Interviewer: This site on polyketide cyclase mixes charged loops with aromatic side chains. How does a binder cover the greasy parts while satisfying the polar groups beside them?

The target is: MGTVTEEKGHGDRGEVGPMTGDKVSAVSTVAAPLARVFAVLADPGTHAAIDGTGWVRQAADRAPLTEVGQVFRMDMYHPDHPDGDYRVANQVHVLDPPHAIGWLTGQEKEDGRLEFGGWSWRYDLLPLGPAATEVTLTYDWSAVPPSIRAYLAFPPFGPGHLPQSLRHLAGLVGSGSGA

The starting minibinder is: MEVIKVKFSIGRRKAAPGEIVRKDGKLYLDIETDKKKMSILISEEQVEKFEGTFDVVLPFGSIITVELE

Structure prediction before any mutation:
């Protein structure tokens, strides 16, 4: 089980109301080497199995993530989406192999332009030994416009989501490493 | 009391007609696709500052762009 940590952010708009945060994190130790954990995270084909929401169906782009700016599309389903089935476009914004990987979530518009909602996902990896890695998963919504944050709850998931994603990751890398 | 005619787009969909309506003192974006009709709560502040387009964020990873018709 990982630990969830919330950090309060400050904008340049003056007053901050009752305890508001701009990001949440969870931390867990997984029984796998650093390079293996990173390789799993850098493979979009594994993300549906890691994701704790159940919204991710599969990667539409399956190429390994190797550079900042790389776009990878994920097929999604949500009963409250106007189409049910939809596609997001993630763009890698952090890549420091094998220590960190992260992306912005958005969508591709009709004209091919990418549009982002203002939230991001980030994994930070710290080796604790040759077969153990500390994983920090962070969801950051600091770039979501204040007018939207005032009326829409962030994060859009309960406190169990990030730890569940880390448990799924641990199961995925641990079963493969247990040979 | 007022209905504002708009266009909305989501992902790679071509823009389609929609409406901003007030119901029980709150503002909603009313849209329809070939899959469903939806009424989505939206920010009063965004509508008051509406000078071209604004985004309605769906927290499960999608964005509806709204513009005046």
């Amino acid at each position: 089980m990982g630990t969830v940590t919330e950090e309060k952010g400050h904008g340049d708009r003056g007053e901050v109301g009752p305890m508001t945060g701009d990001k949440v994190s969870a931390v867990s130790t997984v029984a796998a080497p650093l390079a293996r954990v990173f390789a799993v995270l850098a493979d979009p084909g594994t993300h549906a199995a890691i994701d704790g929401t159940g919204w991710v169906r599969q990667a539409a782009d399956r190429a390994p993530l190797t550079e900042v700016g790389q776009v990878f599309r994920m097929d999604m389903y949500h009963p409250d989406h106007p189409d049910g089935d939809y596609r997001v476009a993630n763009q890698v914004h952090v890549l420091d192999p094998p220590h960190a990987i992260g992306w912005l979530t958005g969508q591709e518009k009709e004209d091919g332009r990418l549009e982002f909602g203002g939230w991001s996902w980030r994994y930070d990896l710290l080796p604790l030994g040759p077969a153990a890695t500390e994983v920090t998963l962070t969801y950051d919504w600091s770039a979501v416009p204040p007018s939207i944050r005032a009326y829409l709850a962030f994060p859009p998931f309960g406190p169990g989501h990030l730890p569940q994603s880390l448990r799924h990751l641990a199961g995925l890398v641990g079963s493969g490493s247990g040979a | 009391m007022e209905v504002i005619k708009v266009k909305f787009s989501i992902g790679r969909r071509k823009a389609a007609p929609g409406e901003i309506v007030r119901k029980d003192g709150k503002l909603y974006l009313d849209i329809e696709t070939d899959k469903k009709k939806m009424s989505i709560l939206i920010s009063e502040e965004q509508v008051e500052k509406f000078e071209g387009t604004f985004d309605v964020v769906l927290p499960f990873g999608s964005i509806i762009t709204v513009e005046l018709e």

Designer: It must match both shape and hydrogen bonding. Every structure and binding outcome here is computed by a model, not measured. Each candidate is compared with the baseline, the best design so far.

Interviewer: Take Arg13Asn+Thr33Val+Phe60Ser. Arg13 pairs with target Asp83, Thr33 hydrogen-bonds to target Pro82, and Phe60 nestles among target Trp55, His78, Asp80, His81 and Tyr86. Does this reduce predicted affinity?

Designer: Yes, sharply, and no reliable pose emerges. Losing a salt bridge, a hydrogen bond and aromatic packing together is probably too much.

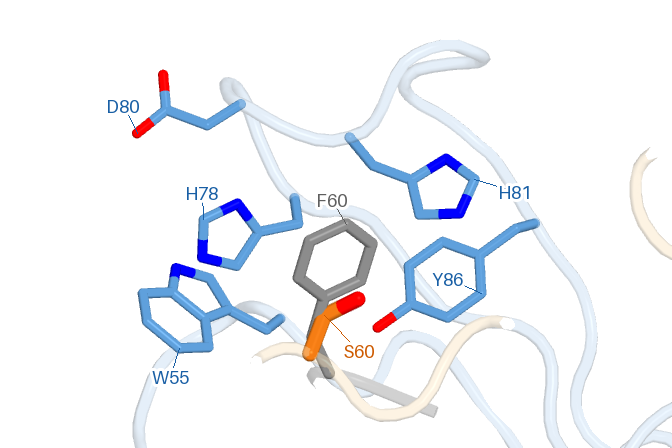
Phe60Ser near target Trp55, His78 and Tyr86, with the old side chain gray, the new one orange and target residues blue. Only one of the repeated predictions is pictured each time, with dashes for its possible hydrogen bonds; the text goes by what most predictions agree on, which may be fewer bonds.

Interviewer: In Lys36Pro+Ser43Ala+Gln46Lys, the original residues contact target Pro79 and Pro82, Tyr151, and Ile148, respectively. Is the predicted effect positive, negative or null?

Designer: Strongly negative, with no convincing placement. Proline may disrupt the binder's strand and cannot replace lysine's hydrogen bond, though its effect isn't isolated.

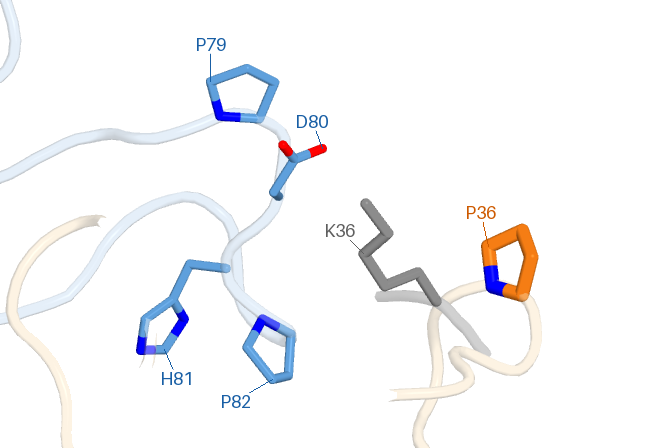
Lys36Pro, overlaid on the baseline pose, near target Pro79 and Pro82.

Interviewer: Thr33Ile+Lys36Ile+Thr65Ile replaces hydrogen-bond partners of target Pro82, Pro79, Lys109 and Glu115. True or false: this costs predicted binding.

Designer: True, a great deal. The complex becomes uncertain, plausibly because isoleucine side chains cannot supply those bonds.

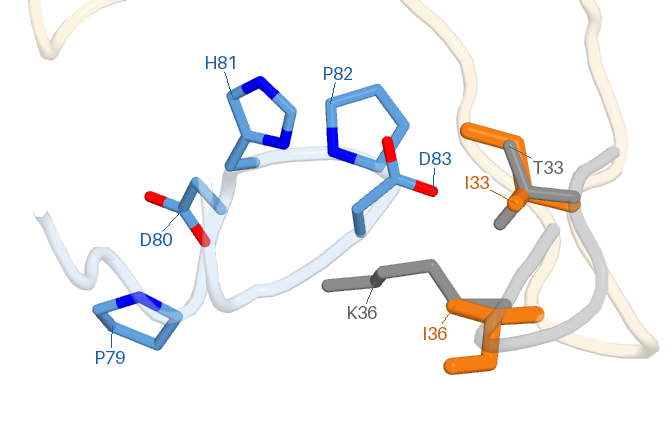
Lys36Ile and Thr33Ile, overlaid on the baseline pose, near target Pro79 and Pro82.

Interviewer: Consider Gln46Leu+Phe60Tyr+Gly61Glu. Gln46 touches target Ile148, Phe60 occupies its aromatic niche, and Gly61 grazes target Thr105 and Trp119. Is the modelled binder stickier?

Designer: Yes, much stickier, and this becomes the baseline. Leu46 lies against target Ser147 and Tyr151. Tyr60 keeps the ring contacts and adds a hydrogen bond to target Asp80's backbone. Glu61 hydrogen-bonds to target Trp119 and Trp121. Filling space while satisfying polar groups likely helps, but no mutation earns sole credit.

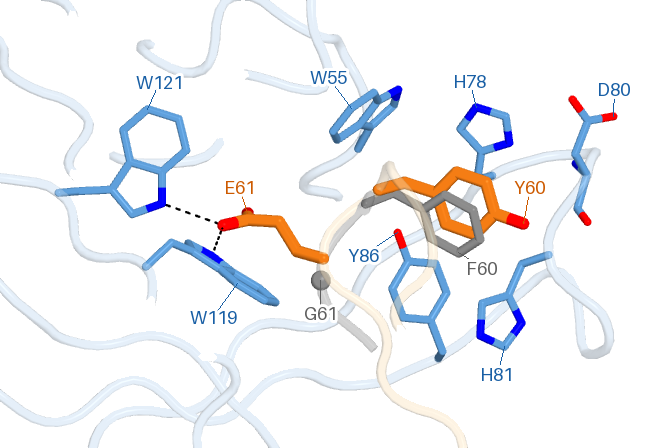
Phe60Tyr and Gly61Glu near target Asp80, Tyr86, Trp119 and Trp121.

Interviewer: In Arg12Trp+Pro59Val, Arg12 starts salt-bridged to target Glu108, and Pro59 touches target Leu152. Does predicted affinity fall?

Designer: Yes. Trp12 meets target Arg87 but forfeits the salt bridge, while Val59 adds target Pro156. Hydrogen bonds to target Ser147 and Tyr151 also disappear, so the new packing apparently fails to compensate.

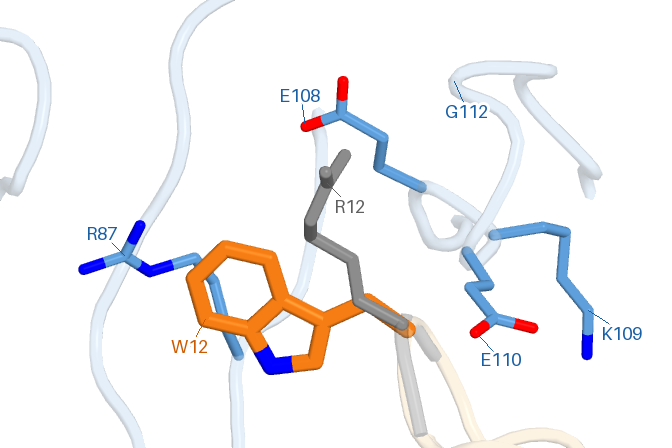
Arg12Trp near target Arg87, Glu108 and Lys109.

Interviewer: Arg12Leu+Asp55Asn changes that arginine and an aspartate beside target Glu115. Is the computed effect positive, negative or null?

Designer: About null, so the baseline stays. Leu12 rests against target Glu108 and Lys109, and Asn55 hydrogen-bonds to Glu115. Relieving charge repulsion may offset the lost salt bridge.

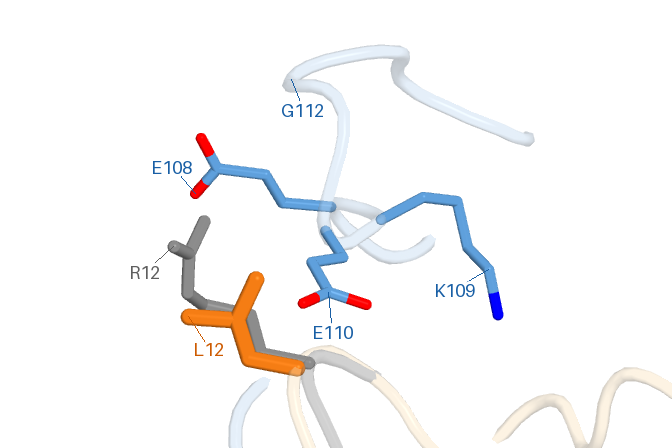
Arg12Leu near target Glu108, Lys109 and Glu110.

Interviewer: Ile31Gly+Ser43Asn+Asp55Leu alters a contact with target Pro82, a hydrogen bond to target Ser147, and that same aspartate. True or false: predicted binding suffers.

Designer: False; it holds about level, and the baseline stays. Gly31 lets go, Asn43 touches target Tyr151, and Leu55 makes only glancing contact. Small gains and losses may cancel.

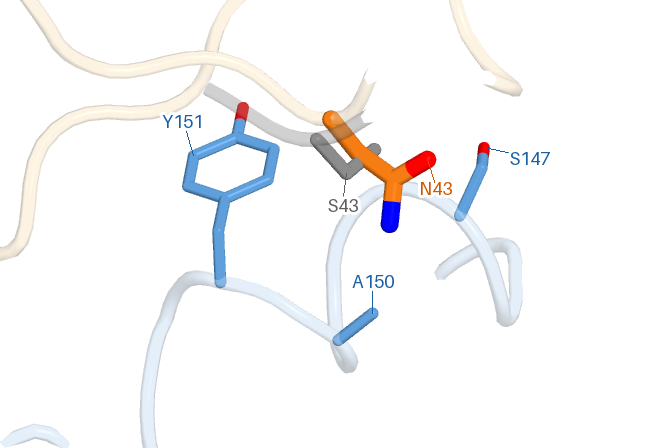
Ser43Asn near target Ser147, Ala150 and Tyr151.

Interviewer: For Met38His+Leu46Met+Pro59Phe, the existing partners are target Pro82, Ser147 and Tyr151, and Leu152, respectively. Should it keep, gain or lose binding?

Designer: It is expected to lose heavily. His38 hydrogen-bonds to Pro82, Met46 keeps its partners, and Phe59 shifts to target Trp55 and His78. Binder Lys35 and Lys36 lose their loop contacts, suggesting that the new side chains unsettle the fit.

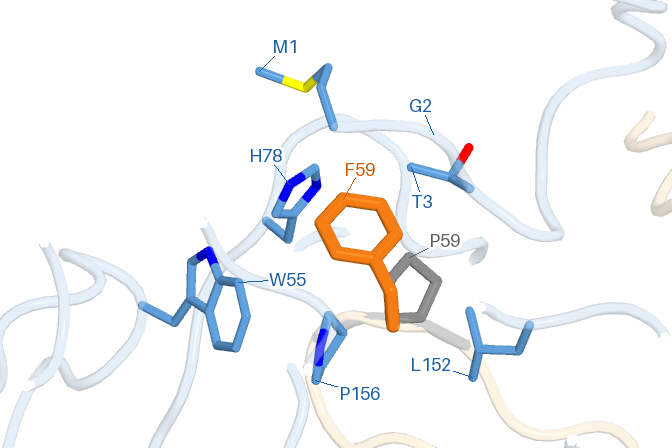
Pro59Phe near target Trp55, His78 and Leu152.

Interviewer: Arg13His+Val56Thr+Glu61Ala changes the partners of target Asp83, Tyr151 and the tryptophan pair. Is it predicted to be stickier?

Designer: No, far less sticky. His13 trades the salt bridge for a hydrogen bond, Thr56 leaves Tyr151, and Ala61 touches target Trp119 without bonding to either tryptophan. Any of these losses could matter.

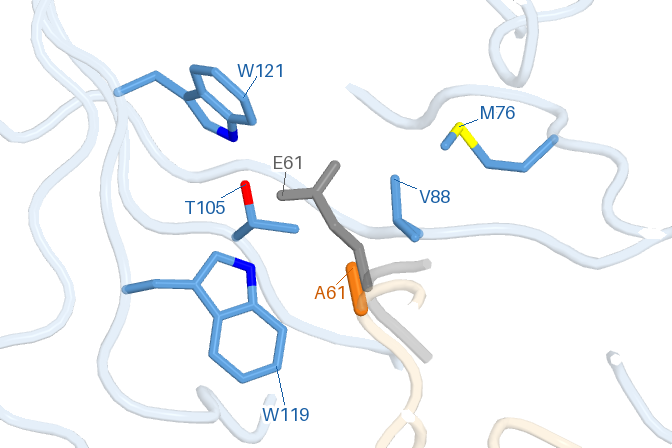
Glu61Ala near target Thr105, Trp119 and Trp121.

Interviewer: In Leu41Phe+Asp55Asn, Leu41 only brushes target Tyr151, and Asp55 sits near target Glu115. Does computed affinity drop?

Designer: No, it stays about the same, and the baseline stands. Phe41 settles against Tyr151, while Asn55 hardly engages the target. The extra aromatic contact brings no evident benefit.

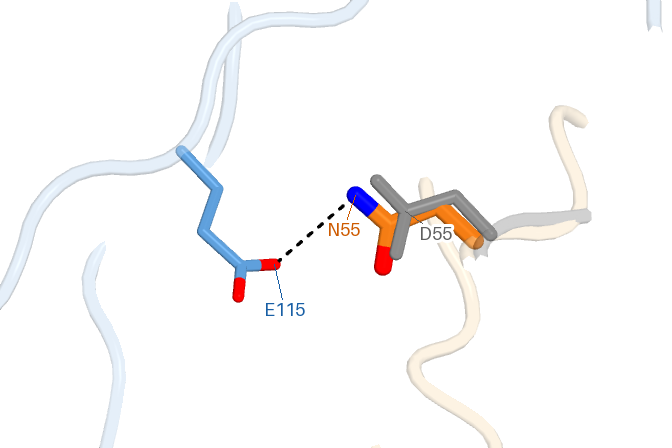
Asp55Asn near target Glu115.

Interviewer: Phe54Met+Asp55Asn pairs that charge removal with a change at Phe54, which has no stable target contact. Is the prediction positive, negative or null?

Designer: Positive, and both mutations join the baseline. Met54 also lacks stable contact, and Asn55 just skims the target. Binder Ile63 gains target Phe116, but it does so in the neutral Asp55Asn candidates too, so the contacts don't explain the improvement.

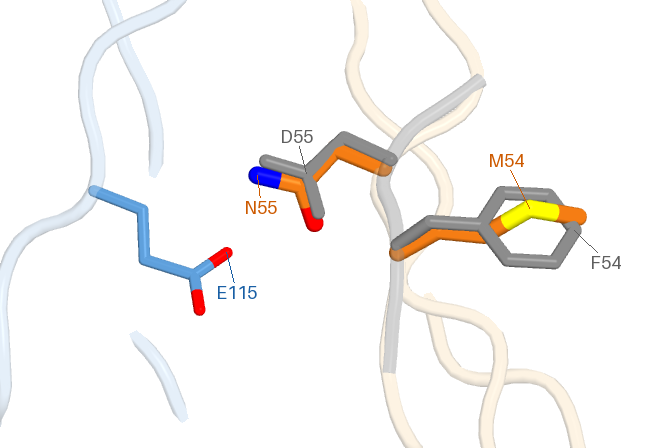
Asp55Asn and Phe54Met, shown with target Glu115.

Interviewer: Take Lys35Ile+Val57Phe+Leu58Glu. Lys35 touches target Asp83, Val57 meets target Trp119, Ile148 and Leu152, and Leu58 covers target Pro82. True or false: predicted binding weakens.

Designer: True. Ile35 and Glu58 keep their partners, while Phe57 exchanges Leu152 for target Gly117. The ring may fit poorly, and the added negative charge may be unwelcome beside an acidic loop.

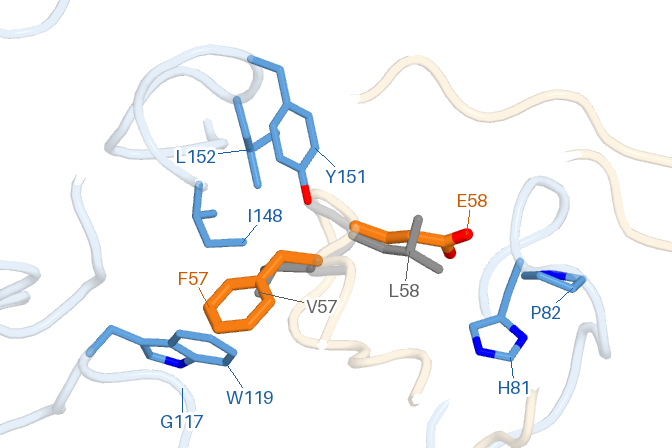
Val57Phe and Leu58Glu near target Pro82, Trp119 and Ile148.

Interviewer: Ser9Lys+Lys36Val+Tyr60Phe replaces side chains that hydrogen-bond to target Lys109, Pro79 and Asp80. Is it expected to keep, gain or lose binding?

Designer: Likely to lose a lot. Lys9 forms a salt bridge with target Glu110, and Val36 and Phe60 retain their packing, but all three hydrogen bonds vanish. Packing alone seems a poor substitute.

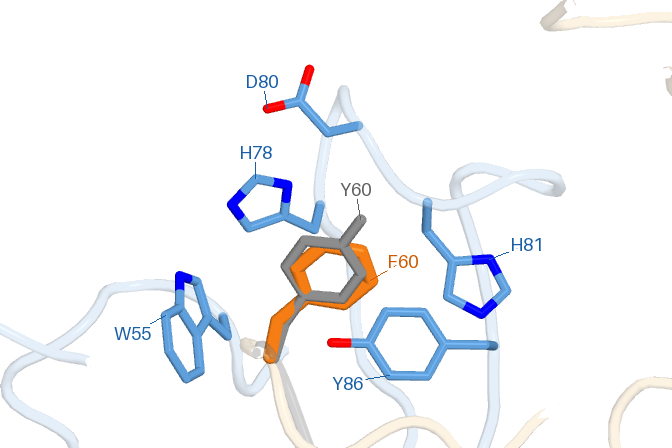
Tyr60Phe near target His78, Asp80 and Tyr86.

Interviewer: Met38Tyr+Pro59Trp enlarges residues touching target Pro82 and Leu152. Does the modelled binder get stickier?

Designer: No, less sticky. Tyr38 hydrogen-bonds to target Asp80, and Trp59 leaves Leu152 for target Trp55 and His78. Binder Lys36 again loses Pro82, perhaps displaced by the added bulk.

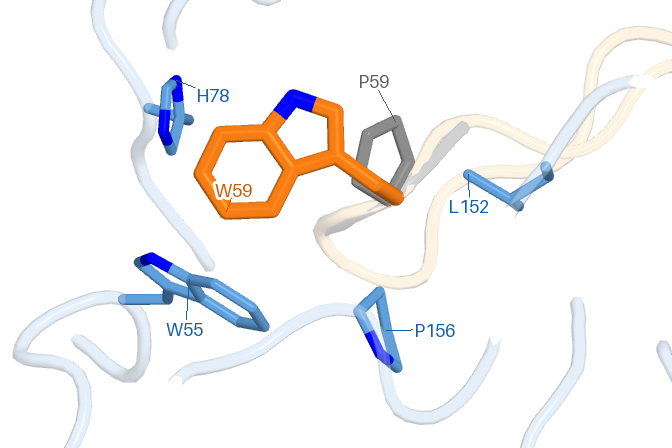
Pro59Trp near target Trp55, His78 and Leu152.

Interviewer: In Lys14Tyr+Glu61Gln+Ile63Val, Lys14 grazes target Glu110, Glu61 bonds to both tryptophans, and Ile63 contacts target Gly106, Gln107 and Phe116. Does this lower predicted affinity?

Designer: Yes, greatly. Tyr14 leans on Glu110, and Gln61 keeps both hydrogen bonds. Val63 retains only packing against Gln107, and binder Ser9 and Gly11 lose hydrogen bonds nearby. That loosening may be responsible, though the missing charge at 61 could contribute.

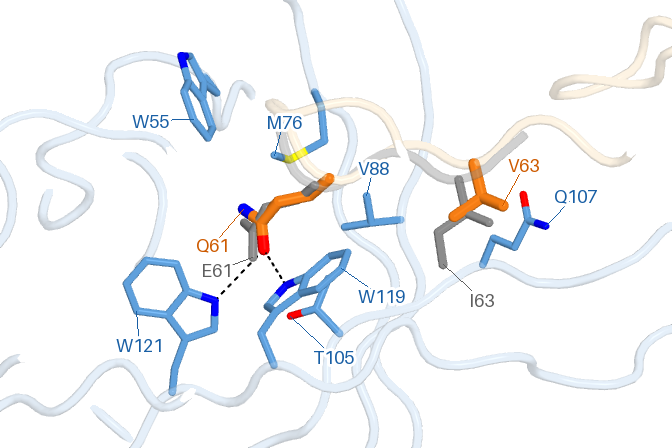
Glu61Gln and Ile63Val near target Gln107, Trp119 and Trp121.

Interviewer: Met38Tyr+Glu61Trp changes the partners of target Pro82 and the tryptophan pair. Should binding hold, rise or fall?

Designer: It is predicted to fall. Tyr38 hydrogen-bonds to target His81. Trp61 reaches target Trp55, Met76 and Phe157 but lacks glutamate's hydrogen bonds, and binder Lys36 loses its hold. Broader packing apparently cannot repay those losses.

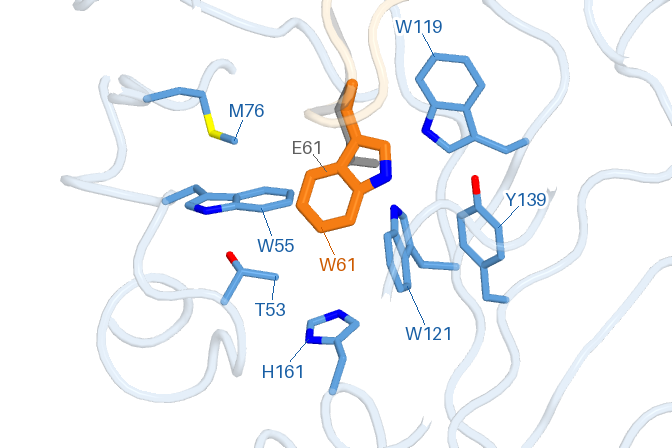
Glu61Trp near target Trp55, Met76, Trp119 and Trp121.

Interviewer: In Ile31Met+Leu46Phe, Ile31 rests on target Pro82, and Leu46 on target Ser147 and Tyr151. Is the computed effect positive, negative or null?

Designer: Strongly negative. Met31 scarcely reaches Pro82, Phe46 keeps only Tyr151, and binder Ser43 loses Ser147 and Tyr151. Since glycine at 31 is tolerated in another candidate, crowding by Phe46 is a plausible cause.

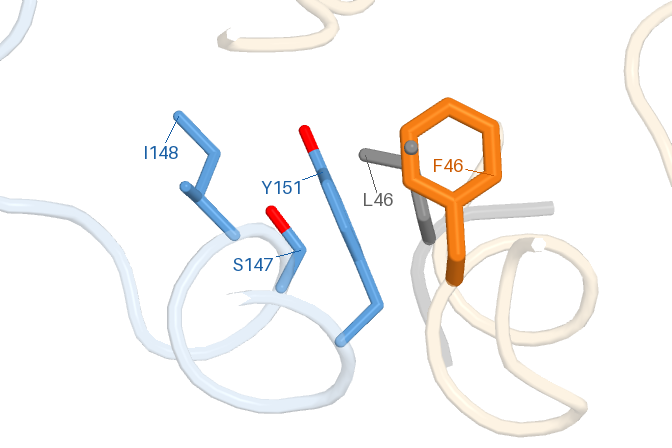
Leu46Phe near target Ser147, Ile148 and Tyr151.

Interviewer: Which design is best overall?

Designer: The one carrying Gln46Leu+Phe54Met+Asp55Asn+Phe60Tyr+Gly61Glu. It is predicted to bind far better than the start, with a confidently modelled interface.

Its sequence is: MEVIKVKFSIGRRKAAPGEIVRKDGKLYLDIETDKKKMSILISEELVEKFEGTMNVVLPYESIITVELE

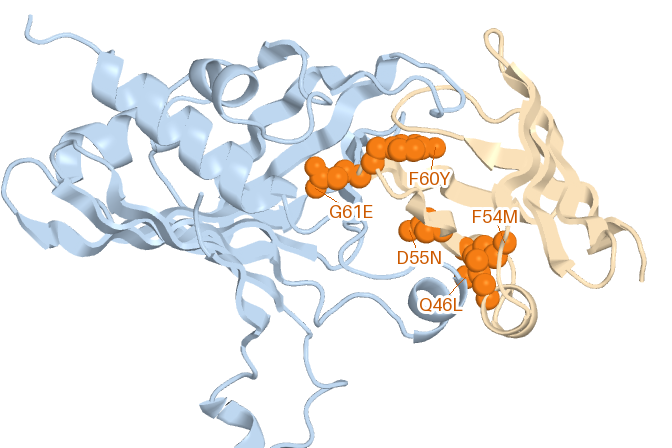
The final complex, with the target pale blue, the binder pale orange and side chains that differ from the start as orange spheres.

Interviewer: What does this target want from a binder?

Designer: The predictions favor packing combined with hydrogen bonds, although grouped mutations make individual assignments tentative. At the center, they favor tyrosine at binder position 60, reaching target Asp80's backbone, and glutamate at 61, facing target Trp119 and Trp121. Around these, they favor moderate aliphatic side chains at 46, 57 and 63, and proline at 59. Binder Arg13, Thr33, Lys36 and Thr65 supply polar contacts worth keeping. An uncharged residue at 55 is tolerated, and asparagine there is favored alongside Met54.

They disfavor larger rings at binder positions 38, 46, 57, 59 and 61, and generally disfavor trading hydrogen bonds for greasy surface, especially along the target loop from Pro79 to Asp83.